# Designing a minibinder against bacterial TsaE

The binder covers a patch of helix, loop and strand on TsaE, a bacterial tRNA threonylcarbamoyladenosine biosynthesis protein, where hydrophobic side chains lie among charged ones.

Target sequence: MKIDLSSSDETELLGAALWRALPKKCLLFLYGDLGAGKTTLVRGLLRAAGHAGSVKSPTYSLVEEYRLADRAVFHFDLYRLKDPEELEWMGINDYLQQDALCCVEWPQMGEGYLPAADLELRLGYHGEGRSIEINALAESLKNTLVIDWKNKDLLL

Starting binder, 86 residues: SEEFEEYVRFLFDQFVANHGKGFTEEQKERVFERILELLRKAAREGGEEAQEKLKRKIFRSLAKRAKKNGALTFEDALAILERIAQ

A model of the two together, with the target as the first chain:
């Protein structure tokens, strides 16, 4: 499924819609070049979850933890990862086993040390705006996940 | 660099939290300062490539010991670092 995003506000709105639609435990991969809107989408998601503070990508720390009233969100950025084995050393499997939404930016940098995602998002440029391709990979999400986008139900 | 050393501290803190047993905060700091000393020496002698290679060797050795013993102890960590320093 492809969605056109005319502004960063729309990217945040999509993040909010995903928060409302996704199960409590979910592994989300975010692909796209610098500036494609990956962190903007995660910001929208976290704001919908009730996070009031700033949201910056954890490029140097690998992970930022958000423990919210109903759900936990773990935001990963693997851009600066030098060796995928470092994910094992930092204990990424302990994060992935928790009942949480894991958002992983630059997942290709961790190839070989990440399981398959439940949902993949591919952000890109489209004219002066952005586009996003959303692919449900987990069998529990295929043909069942519904996103309320601009008052329309989109089935993945 | 300062960014590199902050990352190594994050990596070490997470490693001890997930694979360590029996570390006091003082003991964690002693091991970390020894790791930094070795990494700084490697950077001076062989640049970033030598420093990255030594970081990998250190953490792989710690991980191997943690797997063998079920957890990493302070004594194991120091013994490994001193062997690497030779």

The binder meets the target with helices 1 and 3. All structures and binding effects here, however plausible, are computed rather than measured. Each mutant is made from, and compared with, the best design so far, called the parent sequence.

1. Does predicted binding rise after F10→K/N18→K? In binder helix 1, F10 rests against target S61, L62, V63 and M90, while N18 touches target G91 and hydrogen-bonds to the M90 backbone. No, it is predicted to fall. The mutant cannot be placed reliably, so its contacts are unknown. Charged lysines may suit this largely uncharged patch poorly.

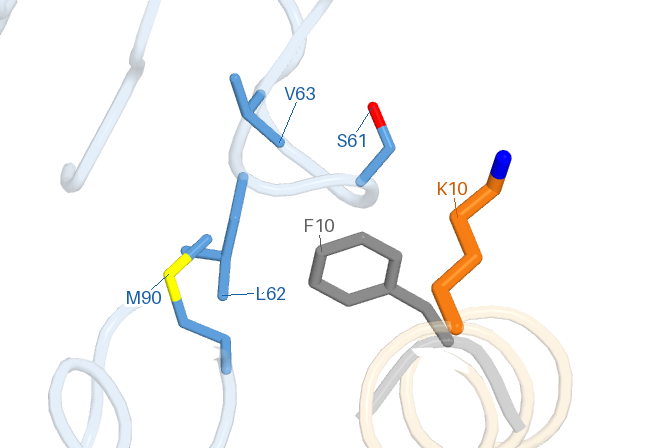
F10→K beside target S61, L62, V63 and M90, with the old side chain gray, the new one orange and target residues blue. Each close-up shows one of several predicted models, with close polar atoms joined by dashes; the text counts only contacts that most of the models share.

2. Would the binder be expected to bind better or worse after F10→H/R60→N? Binder F10 covers the patch around target L62, and R60, in helix 3, forms salt bridges with target D83 and E85 and leans on W89. Far worse, by prediction. No dependable bound structure emerges. Losing hydrophobic surface on one helix and charge pairing on the other plausibly weakens both footholds.

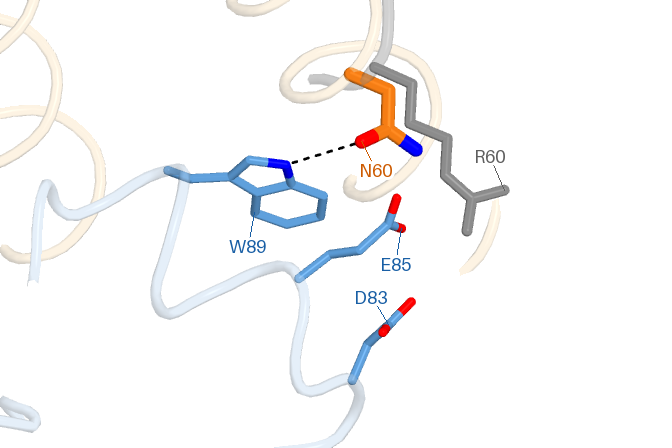
R60→N beside target D83, E85 and W89.

3. What is the call on E3→W/A63→Y: keep, cut or indifferent? Binder E3, early in helix 1, touches target Y60, and A63, in helix 3, just grazes target W89. Cut; predicted binding worsens. The mutant's placement is uncertain, so contacts cannot explain the loss, though either large ring might be hard to accommodate.

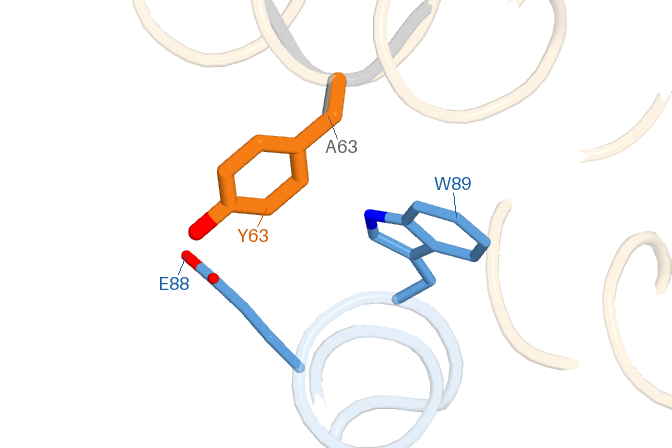
A63→Y near target E88 and W89, with the mutant laid onto the earlier design's pose.

4. Is modelled binding stronger after A17→K/R56→M? Binder A17, in helix 1, has no lasting target contact, while R56, in helix 3, pairs with target D83 and lies against W89. Yes, predicted binding rises, and both swaps enter the parent sequence. Binder M56 fits against target D83, E86 and W89, K17 finds no steady partner, and binder Q14 gains a hydrogen bond to the target M90 backbone. Nonpolar packing beside the tryptophan may be worth more than the salt bridge, although the swaps are not tested separately.

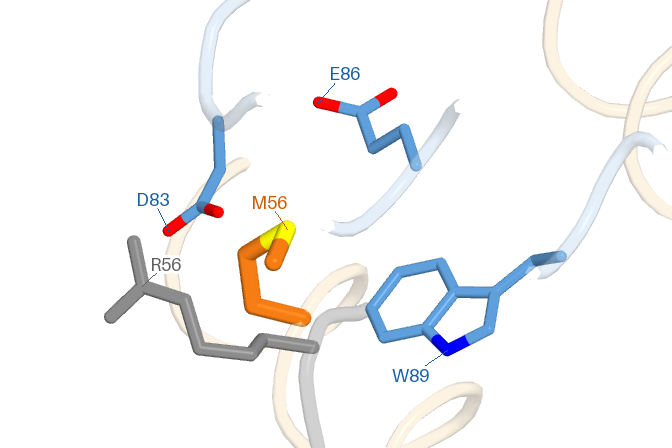
R56→M beside target D83, E86 and W89.

5. Is computed binding better or worse with Q14→I/F59→L? Binder Q14, in helix 1, touches target M90 and hydrogen-bonds to its backbone; F59, in helix 3, rests on target W89. Much worse, the prediction says. The binder shifts, with I14 meeting target S61, L62 and M90, and L59 touching target W89 and bonding to it through the binder backbone. Binder Y7 and F10 find new contacts but both leave target L62. Losing the glutamine's hydrogen bond or the aromatic ring may unseat the helices.

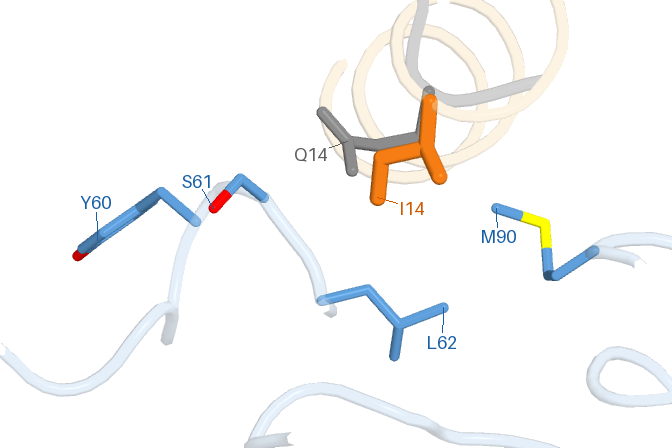
Q14→I near target Y60, S61, L62 and M90, with the old binder laid onto the new pose.

6. Keep, cut or indifferent for E3→A/F15→N? In binder helix 1, E3 contacts target Y60 and F15 contacts target W89. Cut; modelled binding weakens. A3 still reaches target Y60, but N15 only brushes W89. The likelier cause is that a small polar amide cannot cover the tryptophan as a phenyl ring does.

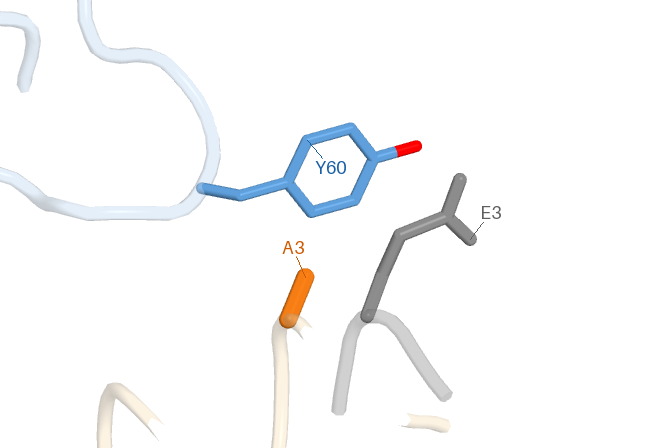
E3→A beside target Y60.

7. Does E3→D/R60→M raise expected binding? Binder E3 lies against target Y60, while R60 pairs with target D83 and E85 and touches W89. No, binding is predicted to drop. D3 retains target Y60 and M60 retains W89, but the salt bridges disappear. This suggests that position 60 needs its charge as well as its packing.

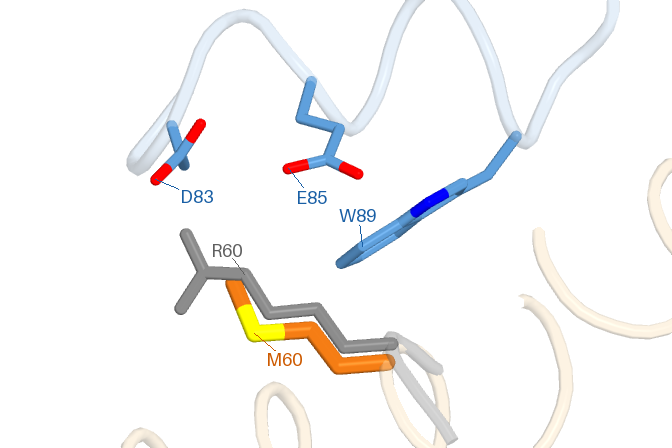
R60→M beside target D83, E85 and W89.

8. Is the binder predicted to bind better or worse after F10→V/H19→Y? Binder F10 now contacts target L62, V63 and M90, and H19, further along helix 1, skims target E88 and W89. Neither; predicted binding is similar, and the parent sequence stands. V10 touches target S61 and L62, while Y19 settles against target W89 and hydrogen-bonds to the E88 backbone. Elsewhere, binder K17 pairs with target E65, and Q14 loses its bond to target M90. Gains and losses may roughly cancel.

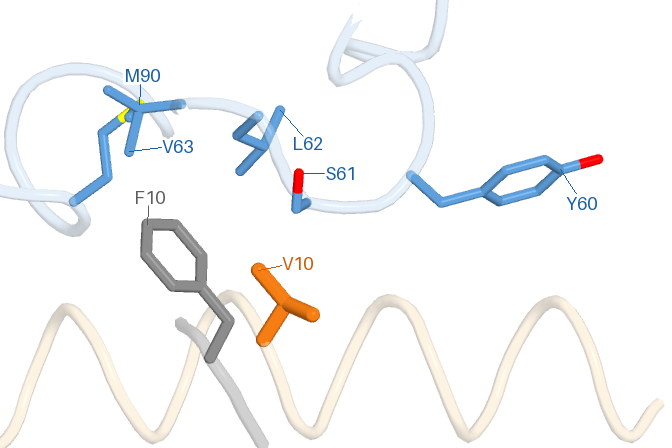
F10→V beside target Y60, S61, L62, V63 and M90.

9. How should F15→V/R60→E be called: keep, cut or indifferent? Both old binder residues touch target W89, and R60 also bridges to target D83 and E85. Cut; computed binding worsens sharply. Both replacements still meet target W89, although binder L11 loses it, and E60 sits close to target E85. Turning attraction into repulsion probably hurts, perhaps compounded by the smaller side chain at position 15.

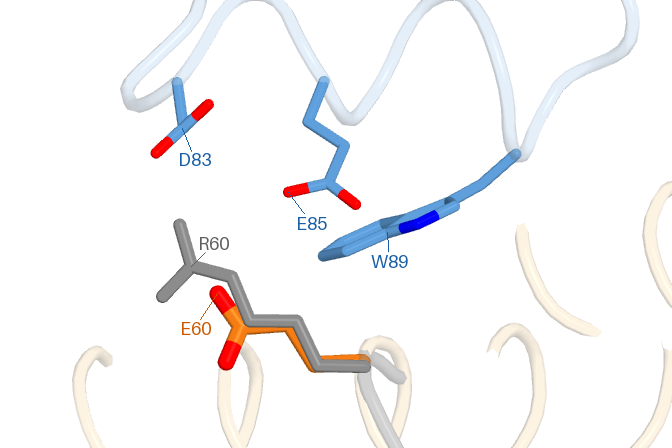
R60→E beside target D83, E85 and W89.

10. Does modelled binding rise with D13→K/K55→Y? Binder D13, in helix 1, has no regular target partner, and K55, in helix 3, forms a salt bridge with target E86. Yes, it is predicted to rise, and both swaps are carried forward. Y55 hydrogen-bonds to target E86 and lies against K82, E86 and W89, while K13 makes no steady contact. Binder F4 gains target K82, and binder E52 no longer sits near the like-charged target E86. Tyrosine plausibly helps by adding a broad ring while preserving a polar link.

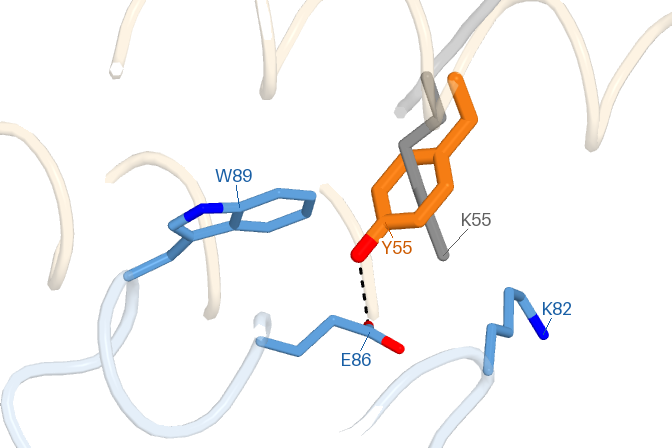
K55→Y beside target K82, E86 and W89.

11. Is the binder expected to do better or worse with Y7→R/R60→L? Binder Y7, in helix 1, touches target Y60, L62 and E86, hydrogen-bonding to the last; R60 pairs with target D83 and E85 beside W89. Far worse, as modelled. R7 forms a salt bridge with target E86 and bonds to the Y60 and R80 backbones, but L60 keeps only target W89, and binder F10 leaves target S61 and L62. The new polar links apparently cannot repay the lost ring packing and the salt bridges at position 60.

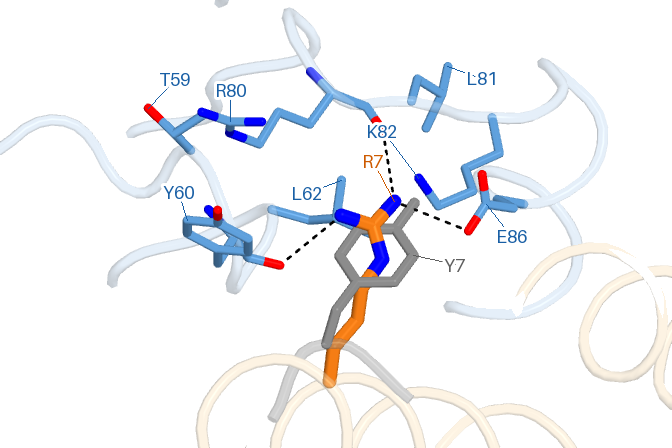
Y7→R among target residues including Y60, L62, R80 and E86.

12. Keep, cut or indifferent on F15→Y/E52→M? Binder F15 rests on target W89, and E52, in helix 3, makes a salt bridge with target K82. Cut; expected binding declines. Both replacements keep their neighbors, but M52 cannot pair charges. Binder N18 also loses target G91, and H19 loses target E88 and W89. The missing salt bridge, or a disturbance of helix 1 by the added hydroxyl, could be responsible.

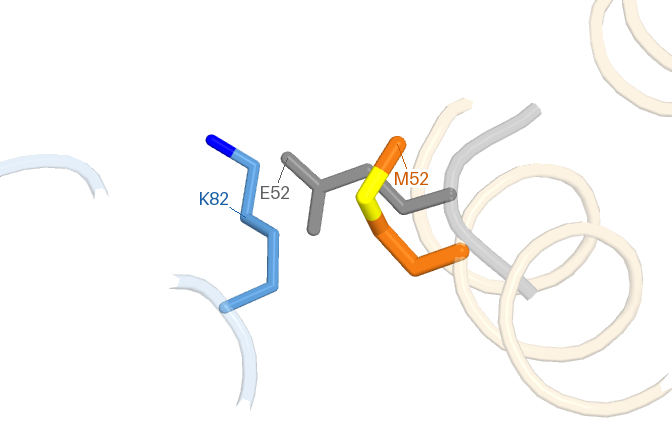
E52→M beside target K82.

13. Does computed binding increase after E3→I/F10→Y? Binder E3 touches target Y60, and F10 covers target S61, L62 and V63. No, it is predicted to decrease. I3 stays on target Y60, while Y10 meets Y60 and S61 but leaves L62 and V63. Despite some gains elsewhere, binder L11 loses target M90 and E52 loses target K82. The hydroxyl may sit poorly on the hydrophobic patch, though removing the acid at position 3 could also matter.

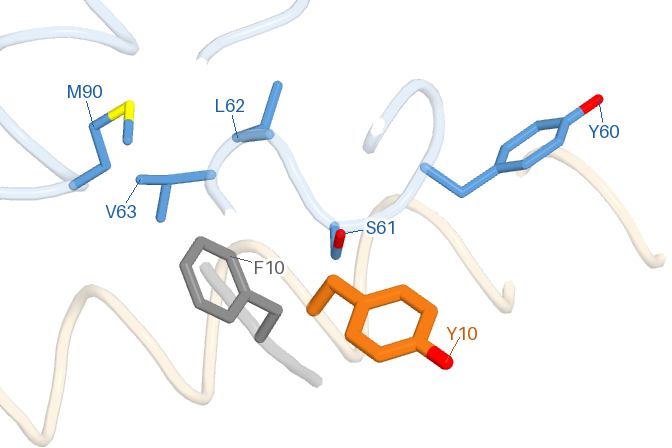
F10→Y beside target Y60, S61, L62, V63 and M90.

14. After V31→L/M56→R, is the binder expected to bind better or worse? Binder V31, in helix 2, has no stable target contact, and M56 lies against target D83 and W89. Worse, according to the prediction. L31 makes no steady contact either. R56 recovers the salt bridge to target D83 and touches W89, yet binder F10 loses target L62 and V63. Together with mutant 4, this points toward methionine over arginine, though each comparison includes a second swap.

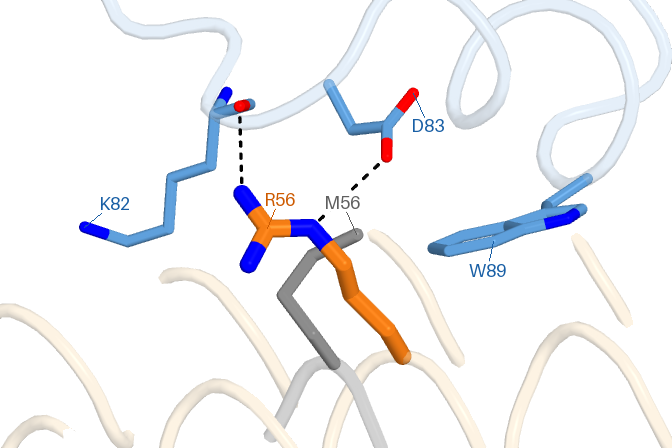
M56→R beside target K82, D83 and W89.

15. What about F10→K/Y55→K: keep, cut or indifferent? Binder F10 contacts target S61, L62 and V63, while Y55 spans target K82, E86 and W89. Cut; modelled binding falls. K10 reaches only target S61. K55 regains its salt bridge to target E86, but binder E52 is again near that acid, and F4 loses target K82. The lysines probably cannot replace the packing of the rings.

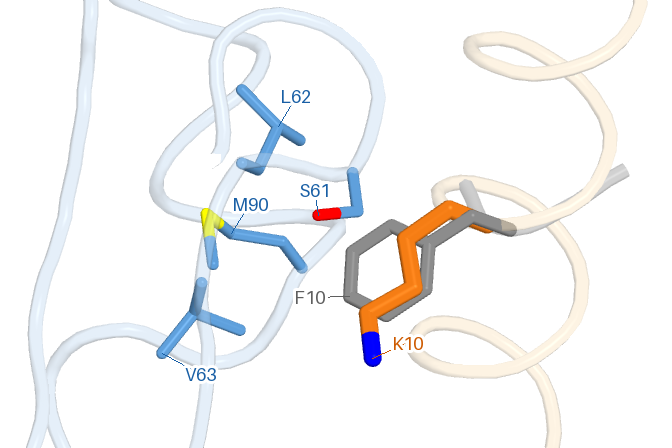
F10→K beside target S61, L62, V63 and M90.

16. Is binding expected to rise after Q14→F/H19→Y? Binder Q14 touches target M90 and hydrogen-bonds to Y95; H19 touches target W89 and bonds to the E88 backbone. Yes, predicted binding rises, and the parent sequence takes both swaps. F14 covers target L62, V63 and M90, as binder F10 gives up L62 and V63. Y19 hydrogen-bonds to target E88 and rests on W89, and binder N18 gains a bond to the E88 backbone. A better-filled hydrophobic patch and these polar links may both contribute.

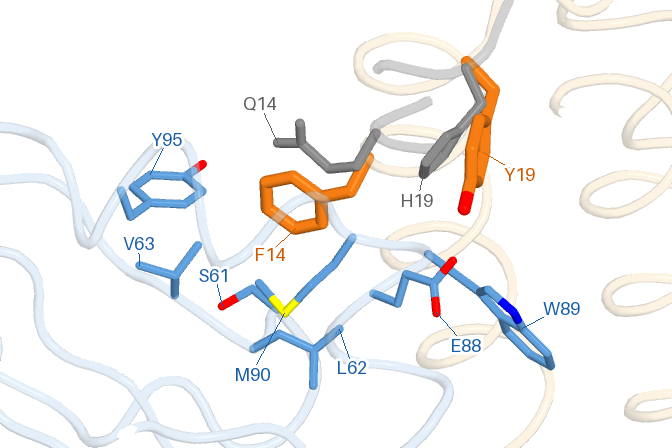
Q14→F/H19→Y among target residues including L62, V63, E88, W89 and M90.

17. Is modelled binding better or worse after Y7→F/F10→K? Binder Y7 contacts target Y60, L62, R80 and E86, with a hydrogen bond to E86; F10 now sits on target Y60 and S61. Predicted binding is far worse. F7 keeps target L62 and E86 without the hydrogen bond, and K10 keeps only target S61. Binder F14 loses target L62, and N18 loses its bonds to the target backbone. Removing the hydroxyl and the neighboring ring together seems to loosen helix 1.

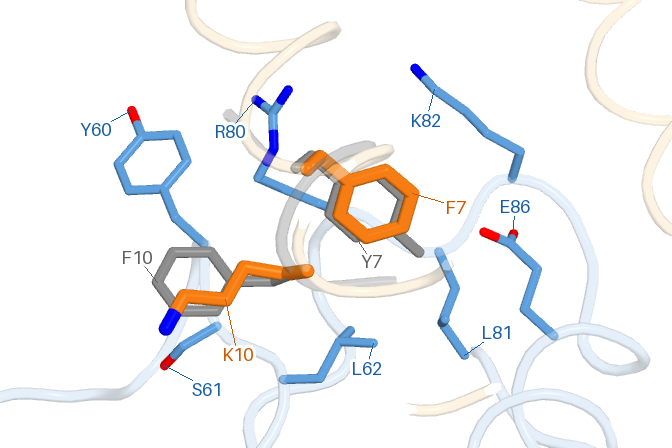
Y7→F/F10→K among target residues including Y60, S61, L62, R80 and E86.

The best design overall is mutant 16, which carries D13→K/Q14→F/A17→K/H19→Y/K55→Y/R56→M. It is predicted to bind far better than the starting binder, and its interface is modelled with confidence.

Final sequence: SEEFEEYVRFLFKFFVKNYGKGFTEEQKERVFERILELLRKAAREGGEEAQEKLYMKIFRSLAKRAKKNGALTFEDALAILERIAQ

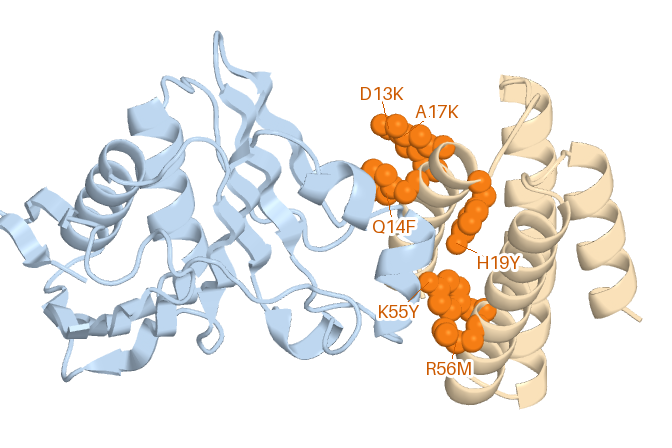
The final complex, with the target pale blue, the binder pale orange and side chains that differ from the start as orange spheres.

The predictions favor a binder that surrounds target W89 with aromatic and nonpolar side chains, here F15, Y19, Y55, M56 and F59. They also favor rings along helix 1, with F14 over target L62, V63 and M90, and Y7 and F10 beside target Y60. Tyrosine appears useful where it can both pack and hydrogen-bond to an acid, as binder Y7 and Y55 do with target E86, and Y19 with target E88. Binder N18 adds bonds to the target backbone, while complementary charges suit position 60, an arginine facing target D83 and E85, and probably position 52, a glutamate facing target K82.

The predictions disfavor lysine at binder position 10, small side chains at 15, and a neutral or acidic residue at 60. Extra bulk is no general remedy, as the rings tried at 3 and 63 suggest, and neither is a salt bridge, since the favored designs trade those at 55 and 56 for packing. Because every mutant pairs two swaps, each preference at a single position remains an inference.